The surface that this binder covered lay across the strands of molybdopterin converting factor from Ignicoccus (the sequence used may be one domain of the protein). Aromatic and aliphatic side chains were exposed on the strands, charged residues lay around them, and the chain ended in a tail of proline, alanine and glycine. The binder was a 90-residue minibinder. Every structure and binding effect described here was predicted by a model, so each is presumably a fair guess, but none was measured.

Target sequence: MKVKVRFYAYLREKIKEKDEFECDCKTAKELFEELLRRYPELQREREEYKDSGLELGVLINGRDWRHLGEIEGDEVKVSVFPPAAGG

Starting binder: PIRLEDFSEEEREKAIKGVSKELKKEGYKVSSEKDLKKVFKALNEFAAKYMGSSGPLGIEDAEELVGLVQWLVENHKEKFLKILKKYLNQ

The predicted pose of the binder on its target:
């Protein structure tokens, strides 16, 4: 499976704007875990905001990964948004 | 910032339909490009205020836009709707 990932807001500066990689992921959960492995900055963001209850936005083909099971097709688009902290 | 001119005519039509579906649940009508521009202003303000945005969100795909709106309504409802109300209740 080819993954096209885009990072938004401050993640564009902290990580990069976009990337592509191949993954043997079959499920949204597997893809999410692969993203955390490839981009350790994401896991650090999760740890930093864990006590606030804030979470990353990870959309797989425009849908929140938490509502998805198996991923179909040979290409998938991922959008990553930071925890909405601040204010 | 998210801008209307970055969307093709087809993507604009998809965006209006998708955003309309998500925001109708919250009592907001989005039926035109003018309404969509107000949603963009709300999204840009949200990103600046809560996501430390230092530049444009760069969204030009209706699927990504609708997904972001859905995610914000689900996960940051109070923060997002407070800003959205400011632009759509004009």
């Amino acid at each position: 499976m080819k993954v096209k990932v885009r990072f938004y807001a401050y993640l564009r500066e902290k990580i990069k704007e976009k990337d592509e990689f191949e993954c043997d992921c079959k499920t949204a959960k597997e893809l999410f875990e692969e993203l955390l492995r490839r981009y350790p900055e994401l896991q650090r963001e999760r740890e930093e905001y864990k006590d606030s209850g804030l979470e990353l936005g990870v959309l797989i083909n425009g849908r929140d990964w938490r509502h998805l099971g198996e991923i179909e097709g040979d290409e998938v688009k991922v959008s990553v948004f930071p925890p909405a902290a601040g204010g | 910032p998210i801008r209307l001119e970055d969307f093709s005519e087809e993507e604009r039509e998809k965006a209006i339909k998708g955003v309309s579906k998500e925001l109708k649940k919250e009592g907001y009508k989005v039926s035109s490009e003018k309404d969509l521009k107000k949603v963009f202003k709300a999204l840009n303000e949200f990103a600046a205020k809560y996501m430390g945005s230092s530049g444009p969100l760069g969204i030009e795909d209706a699927e990504e836009l609708v997904g972001l709106v859905q995610w914000l309504v689900e996960n940051h409802k109070e923060k997002f709707l407070k800003i959205l109300k400011k632009y759509l209740n004009q």

At the start, the binder's second helix met the target's tail through F46 and Y50. The following loop, which included M51, ran past target R6 to R12. The third helix laid E64, L68 and W71 across the strands, and binder H76 and K79 returned to the tail. Each round made substitutions in the current lead, the best design up to that point, and was judged against it. Substitutions always refer to the binder, and target residues are marked as such.

Round 1 combined K49M and N75L, and the modelled interface deteriorated. Position 49, in the second helix, only grazed target G86 and G87 with either side chain. In the third helix, N75 had hydrogen-bonded to target R66, whereas leucine could only rest against it. Losing that polar partner may have mattered, although binder E74 gained a salt bridge to the same arginine and neither substitution was tested alone.

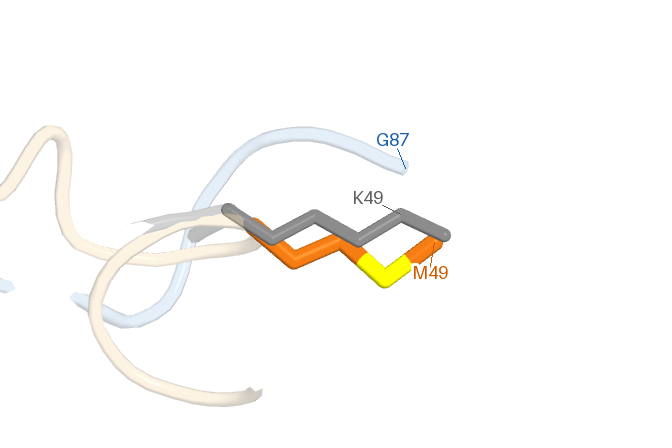
K49M beside target G87, with the old side chain in gray, the new one in orange and the target in blue. The close-ups each come from a single predicted structure, whose polar contacts are dashed; the discussion ignores those that don't recur across predictions.

With K49D and P56H in round 2, the modelled interaction got much weaker. The backbone of loop residue P56 had hydrogen-bonded to target R12, but histidine merely brushed target Y8 and R12. D49 made no lasting contact, and binder F46 and Y50 lost their packing on the tail. Both the loop and the second helix were disturbed, so either substitution could have been responsible.

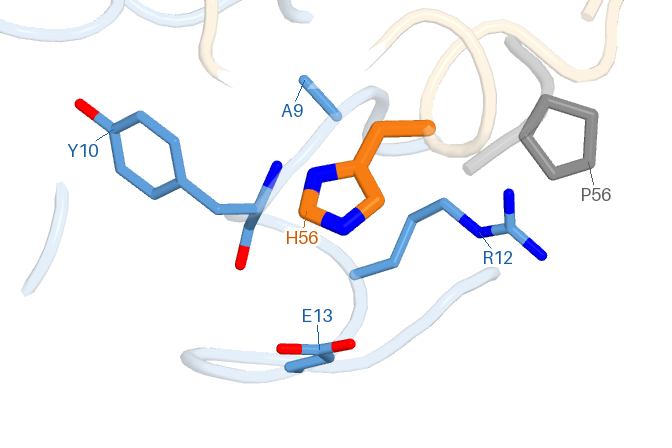
P56H near target A9, Y10, R12 and E13, with the old binder laid onto the new pose.

Round 3 tested E74N alone, and the modelled interface deteriorated. This third-helix glutamate sat close to target D64, an apparently unfavorable pairing of negative charges, but it also touched and hydrogen-bonded to target H67. The shorter asparagine kept no regular contact. Reaching the histidine was probably worth more than relieving the repulsion.

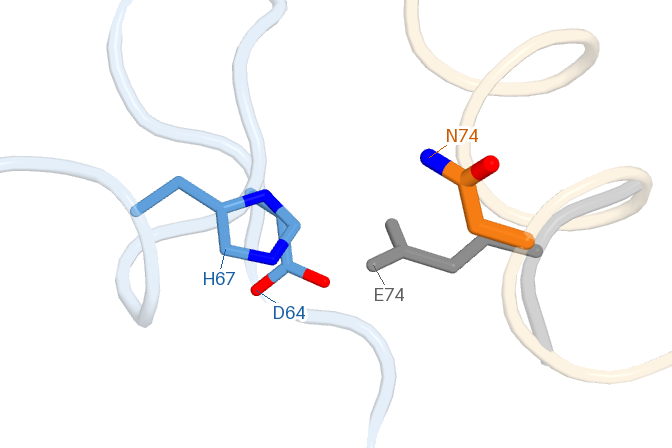
E74N with target D64 and H67.

Round 4 brought G67S and H76W, and a sharp deterioration of the modelled interface followed. G67, in the third helix, had skimmed target L59 and G62, while loop residue H76 had leaned on target A84. The variant could not be placed reliably on the target. Crowding by the larger side chains was conceivable, but there were no trustworthy contacts to show it.

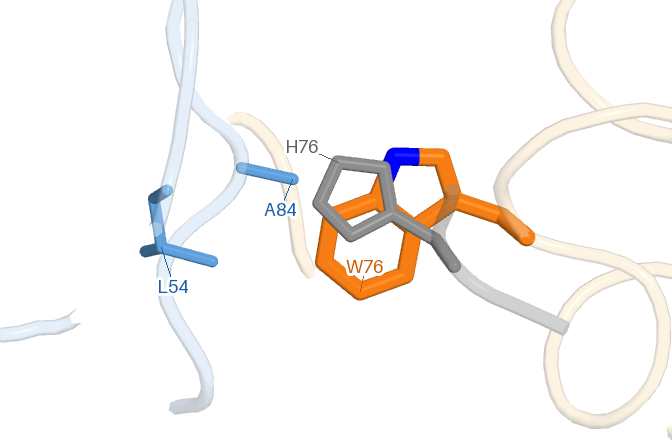
H76W with target L54 and A84.

In round 5, M51E, D61E and K79E made the modelled interaction far weaker. M51 had nestled among target A9, P82 and A84, D61 had formed a salt bridge with target K77, and K79, in the fourth helix, had hydrogen-bonded to the backbone of target A84. No dependable binding arrangement emerged. Putting a charge in methionine's nonpolar surroundings was a plausible cause, as was reversing the lysine's charge.

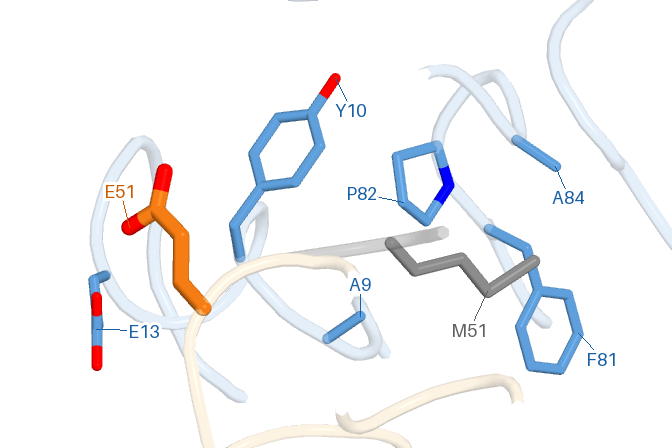
M51E near target A9, Y10, F81, P82 and A84, with the variant laid onto the earlier design's pose.

Round 6 introduced G52F, G58Y and H76I, and the modelled interface deteriorated severely. In the binder's loops, G52 had lightly touched target Y10, the G58 backbone had hydrogen-bonded to target R6, and H76 had met target A84. The new complex was too uncertain to interpret. Glycine permits backbone shapes that other residues resist, which offered one possible explanation.

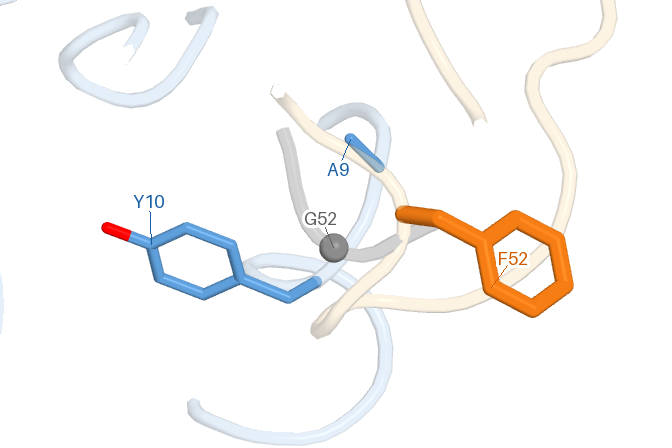
G52F near target A9 and Y10, with the variant laid onto the earlier design's pose.

G52I and W71Q, in round 7, left the modelled interaction much weaker. Isoleucine gained packing against target Y10, Y49, L54 and P83. Tryptophan had covered target L56, G57 and L59, whereas glutamine lay against target F81. The binder shifted, and F46 and Y50 lost their original packing on the tail as other contacts formed there. The new contacts evidently did not repay what was displaced.

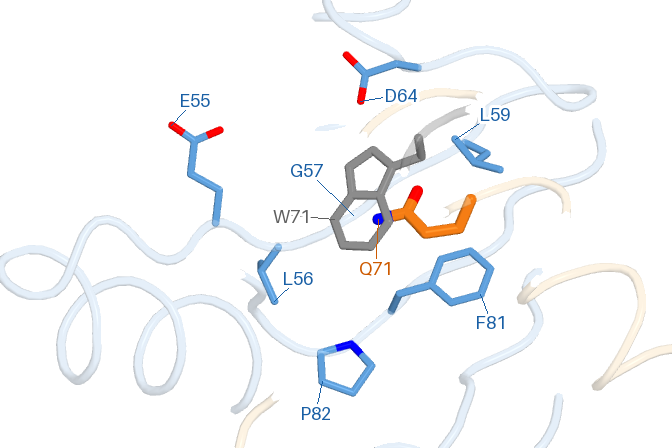
W71Q with target L56, G57, L59 and F81.

Round 8 paired P56E with H76Y, and the modelled interface improved. E56 kept the backbone hydrogen bond to target R12, though it brought a like charge near target E13. Y76 retained the packing on target A84, reached target L54 and hydrogen-bonded to the backbone of target E55 and A84, while binder W71 lost touch with target L59. Tyrosine's combination of ring and hydroxyl looked the likelier source of the gain, but it was not isolated. Both substitutions entered the current lead.

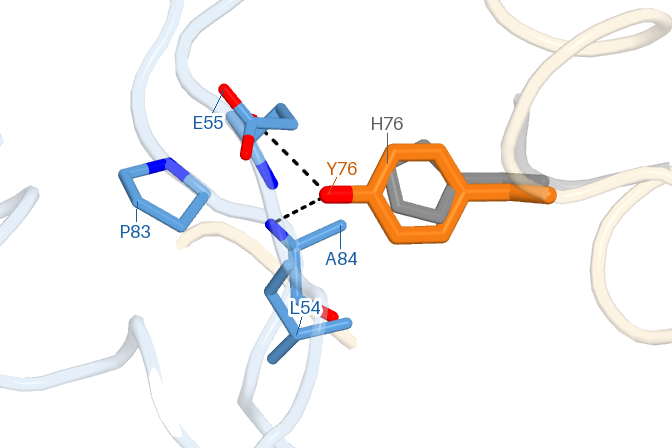
H76Y with target L54, E55, P83 and A84.

After S53A, E63L and W71I in round 9, the modelled interaction got far weaker. Loop residue 53 loosened its contact with target A9, while L63, in the third helix, touched target N61 and G62 as glutamate had. I71 met target G57 and L59 but gave up tryptophan's contacts with target L56 and F81. Binder Y76 and K79 also lost their hydrogen bonds to target A84. A small branched side chain may have been unable to span the same patch.

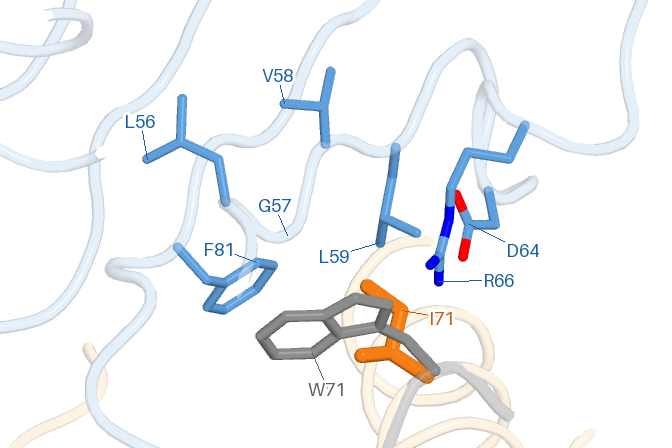
W71I with target L56, G57, L59 and F81.

Round 10 made the single substitution W71N, and the modelled interface deteriorated. Asparagine formed a hydrogen bond to target D64 in place of the packing on target L56, G57 and F81. Because nothing else was substituted, this was direct evidence for tryptophan, whose broad ring probably contributed more than the new polar contact.

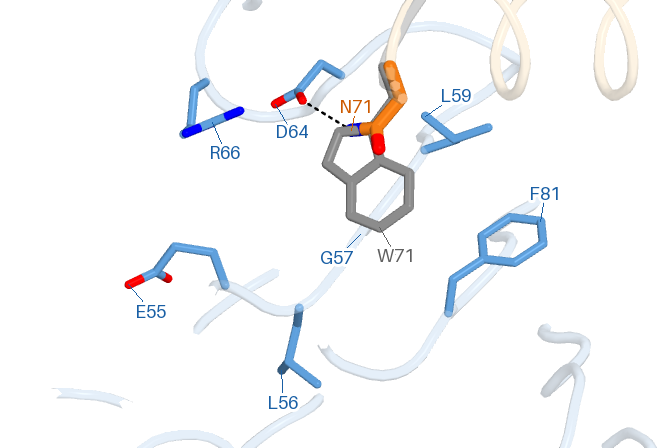
W71N with target L56, G57, D64 and F81.

Y50K, E56D and E74N came together in round 11, giving a weaker modelled interaction. K50 preserved the backbone hydrogen bonds and much of the packing on the tail, and D56 still bonded to target R12 through its backbone. Such bonds can survive a change of side chain. N74 again abandoned target H67, which, in light of round 3, could have accounted for the decline.

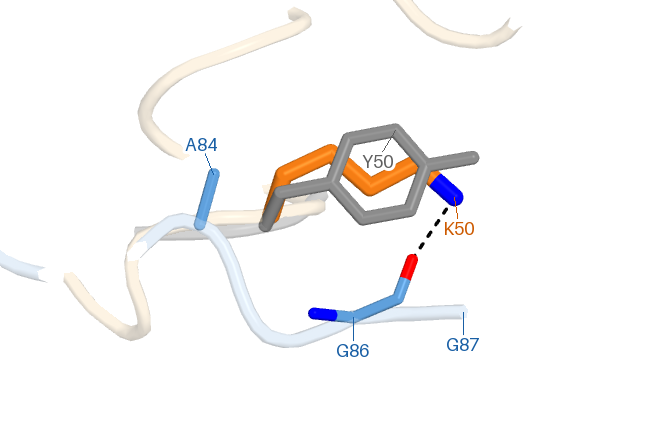
Y50K with target A84, G86 and G87.

In round 12, F40Q, G58E and Q70I made the modelled interaction stronger. Helix positions 40 and 70 had no persistent target contact before or after. In the loop, E58 formed a salt bridge with target R12 despite lying near target E17, binder E60 paired with target R6, and M51 gained a backbone hydrogen bond to target Y10. Matching acidic residues to the arginines may have helped, although indirect effects of the other substitutions could not be excluded. All three were carried forward in the current lead.

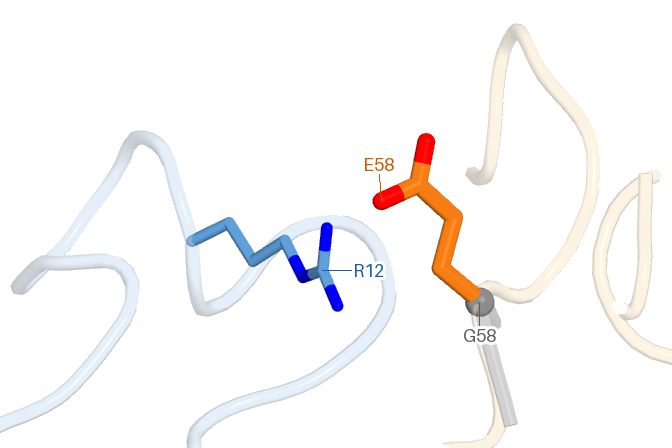
G58E with target R12.

Round 13 tried G52R, S53V and E58L, and the modelled interface deteriorated greatly. R52 lay on target Y10, bonded to target Y49 and formed a salt bridge with target E45, but approached the positive target K14. V53 still touched target A9, and L58 held target R12 only through its backbone. Meanwhile binder M51 lost its hold on target A9 and Y10, and E64 its bond to target S79. Remodelling the loop seemed to have cost its neighbors their contacts.

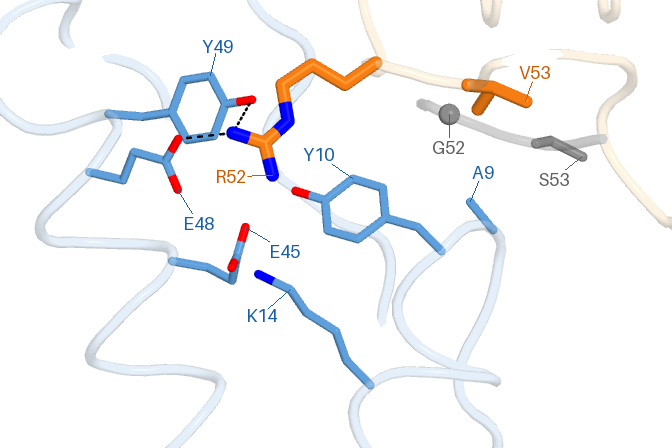
G52R and S53V with target A9, Y10, K14, E45 and Y49.

L65E, in round 14, left the modelled interaction essentially unchanged. Although position 65 belonged to the third helix, neither leucine nor glutamate engaged the target consistently, which probably explained why so large a chemical change was tolerated. The current lead kept its leucine.

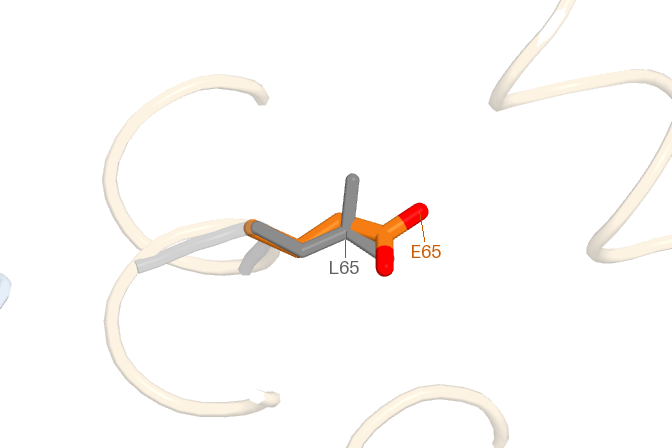
L65E, with no target residue close enough to be drawn.

Round 15 tested E64H alone, and the modelled interface improved. Glutamate had touched and hydrogen-bonded to target Y8 and S79. Histidine kept a bond to target S79, added bonds to the backbone of target G62 and K77, and fitted against target L59, N61, G62, K77 and V78. A flat ring that can both donate and accept hydrogen bonds apparently suited this partly polar site. The gain came even though binder E58 lost its salt bridge to target R12, and H64 joined the current lead.

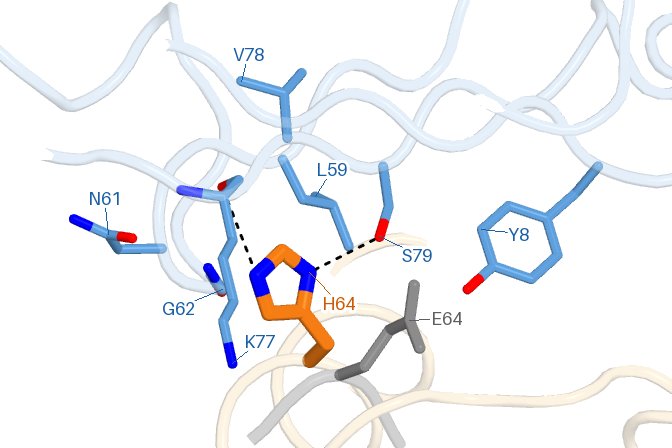
E64H with target Y8, L59, N61, G62, K77, V78 and S79.

With G52L, L68Y and W71F in round 16, the modelled interaction became much weaker. L52 found no stable partner, Y68 lay on target F81 as leucine had, and F71 touched target L56 and G57 but no longer target F81. Binder F46 and Y50 lost contacts with the tail. This resembled round 7, which also altered positions 52 and 71, so their effects remained entangled.

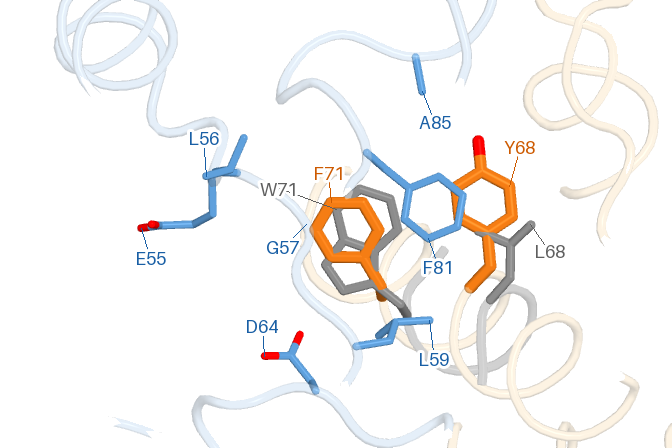
W71F and L68Y with target L56, G57, L59 and F81.

Round 17 combined H64Q and Y76I, and the modelled interface deteriorated steeply. Neither new side chain stayed in contact, so histidine's network on the strands and tyrosine's hold on target L54 and A84 both vanished. Binder W71 also left target F81, and E74 lost its bond to target H67. Each original ring had offered packing together with hydrogen bonding, which the replacements seemingly could not reproduce.

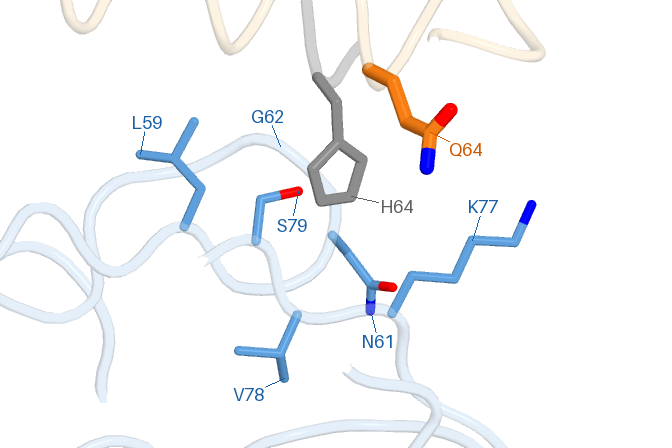
H64Q with target L59, N61, G62, K77, V78 and S79.

E60D and H64D followed in round 18, and the modelled interaction got weaker. Loop residue 60 exchanged packing on target K77 for a salt bridge with target R6. The binder's new aspartate at 64 bonded to target Y8 and S79 and paired with target K77, and further salt bridges appeared nearby. These apparently did not make up for histidine's close fit, perhaps because charged groups pay heavily for leaving water.

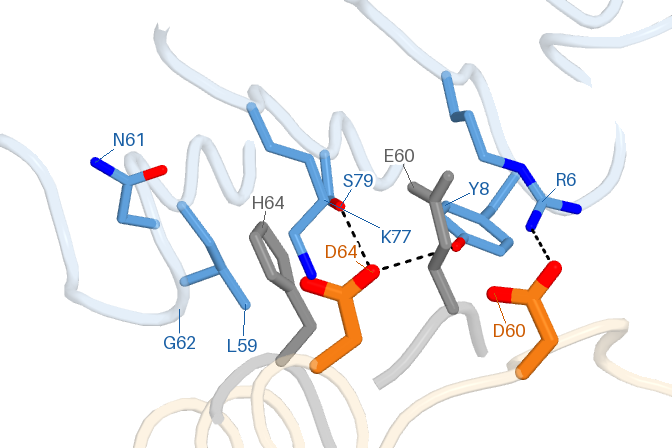
H64D and E60D with target R6, Y8, K77 and S79.

Round 19 made the substitution M51L, and the modelled interface deteriorated sharply. Methionine had touched target A9, F81, P82 and A84 while its backbone bonded to target Y10. Leucine retained only target P82 and A84, and binder H64 lost its bond to target K77. Both side chains are hydrophobic, so the difference probably lay in methionine's longer, unbranched shape.

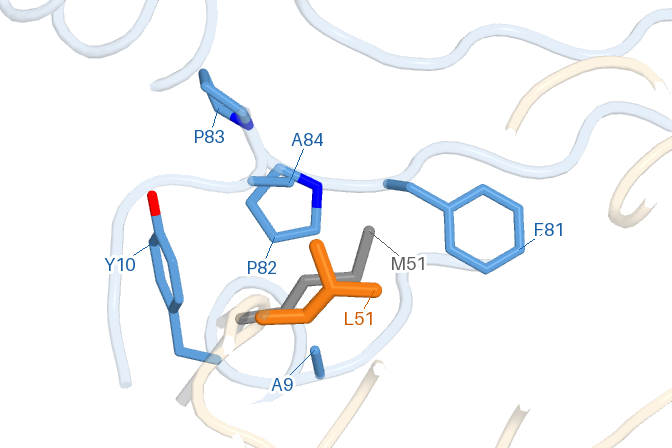
M51L with target A9, Y10, F81, P82 and A84.

The best design overall was the one from round 15, carrying F40Q, P56E, G58E, E64H, Q70I and H76Y. Its modelled interaction was far stronger than that of the starting binder, and its interface was predicted with confidence.

Final binder: PIRLEDFSEEEREKAIKGVSKELKKEGYKVSSEKDLKKVQKALNEFAAKYMGSSGELEIEDAEHLVGLVIWLVENYKEKFLKILKKYLNQ

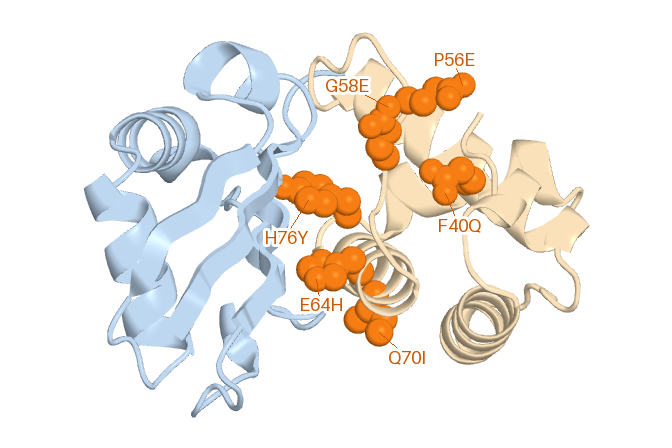
The whole final complex, with the target in pale blue, the binder in pale orange and side chains that differ from the start as orange spheres.

Taken together, the predictions favored closely fitting side chains at a few binder positions. Single substitutions supported a flexible methionine at 51 between target A9 and the tail, a histidine at 64 that both packed and hydrogen-bonded, a broad tryptophan at 71 over target G57 and F81, and a glutamate at 74 long enough to reach target H67. Evidence from combined substitutions suggested tyrosine at 76 beside target L54 and A84, and an acidic loop near target R6, R12 and K77. Binder F46 and Y50 on the tail and L68 on target F81 completed the main packing.

The predictions argued against shortening or branching the side chains at 51 and 71, and against trading a snug ring for extra salt bridges. Every variant with a bulky replacement for G52 also fared badly, although each carried other substitutions. On this target, the favored binder kept its hold on the strands and the tail at once, and new contacts were of little use when the packing on the tail was lost.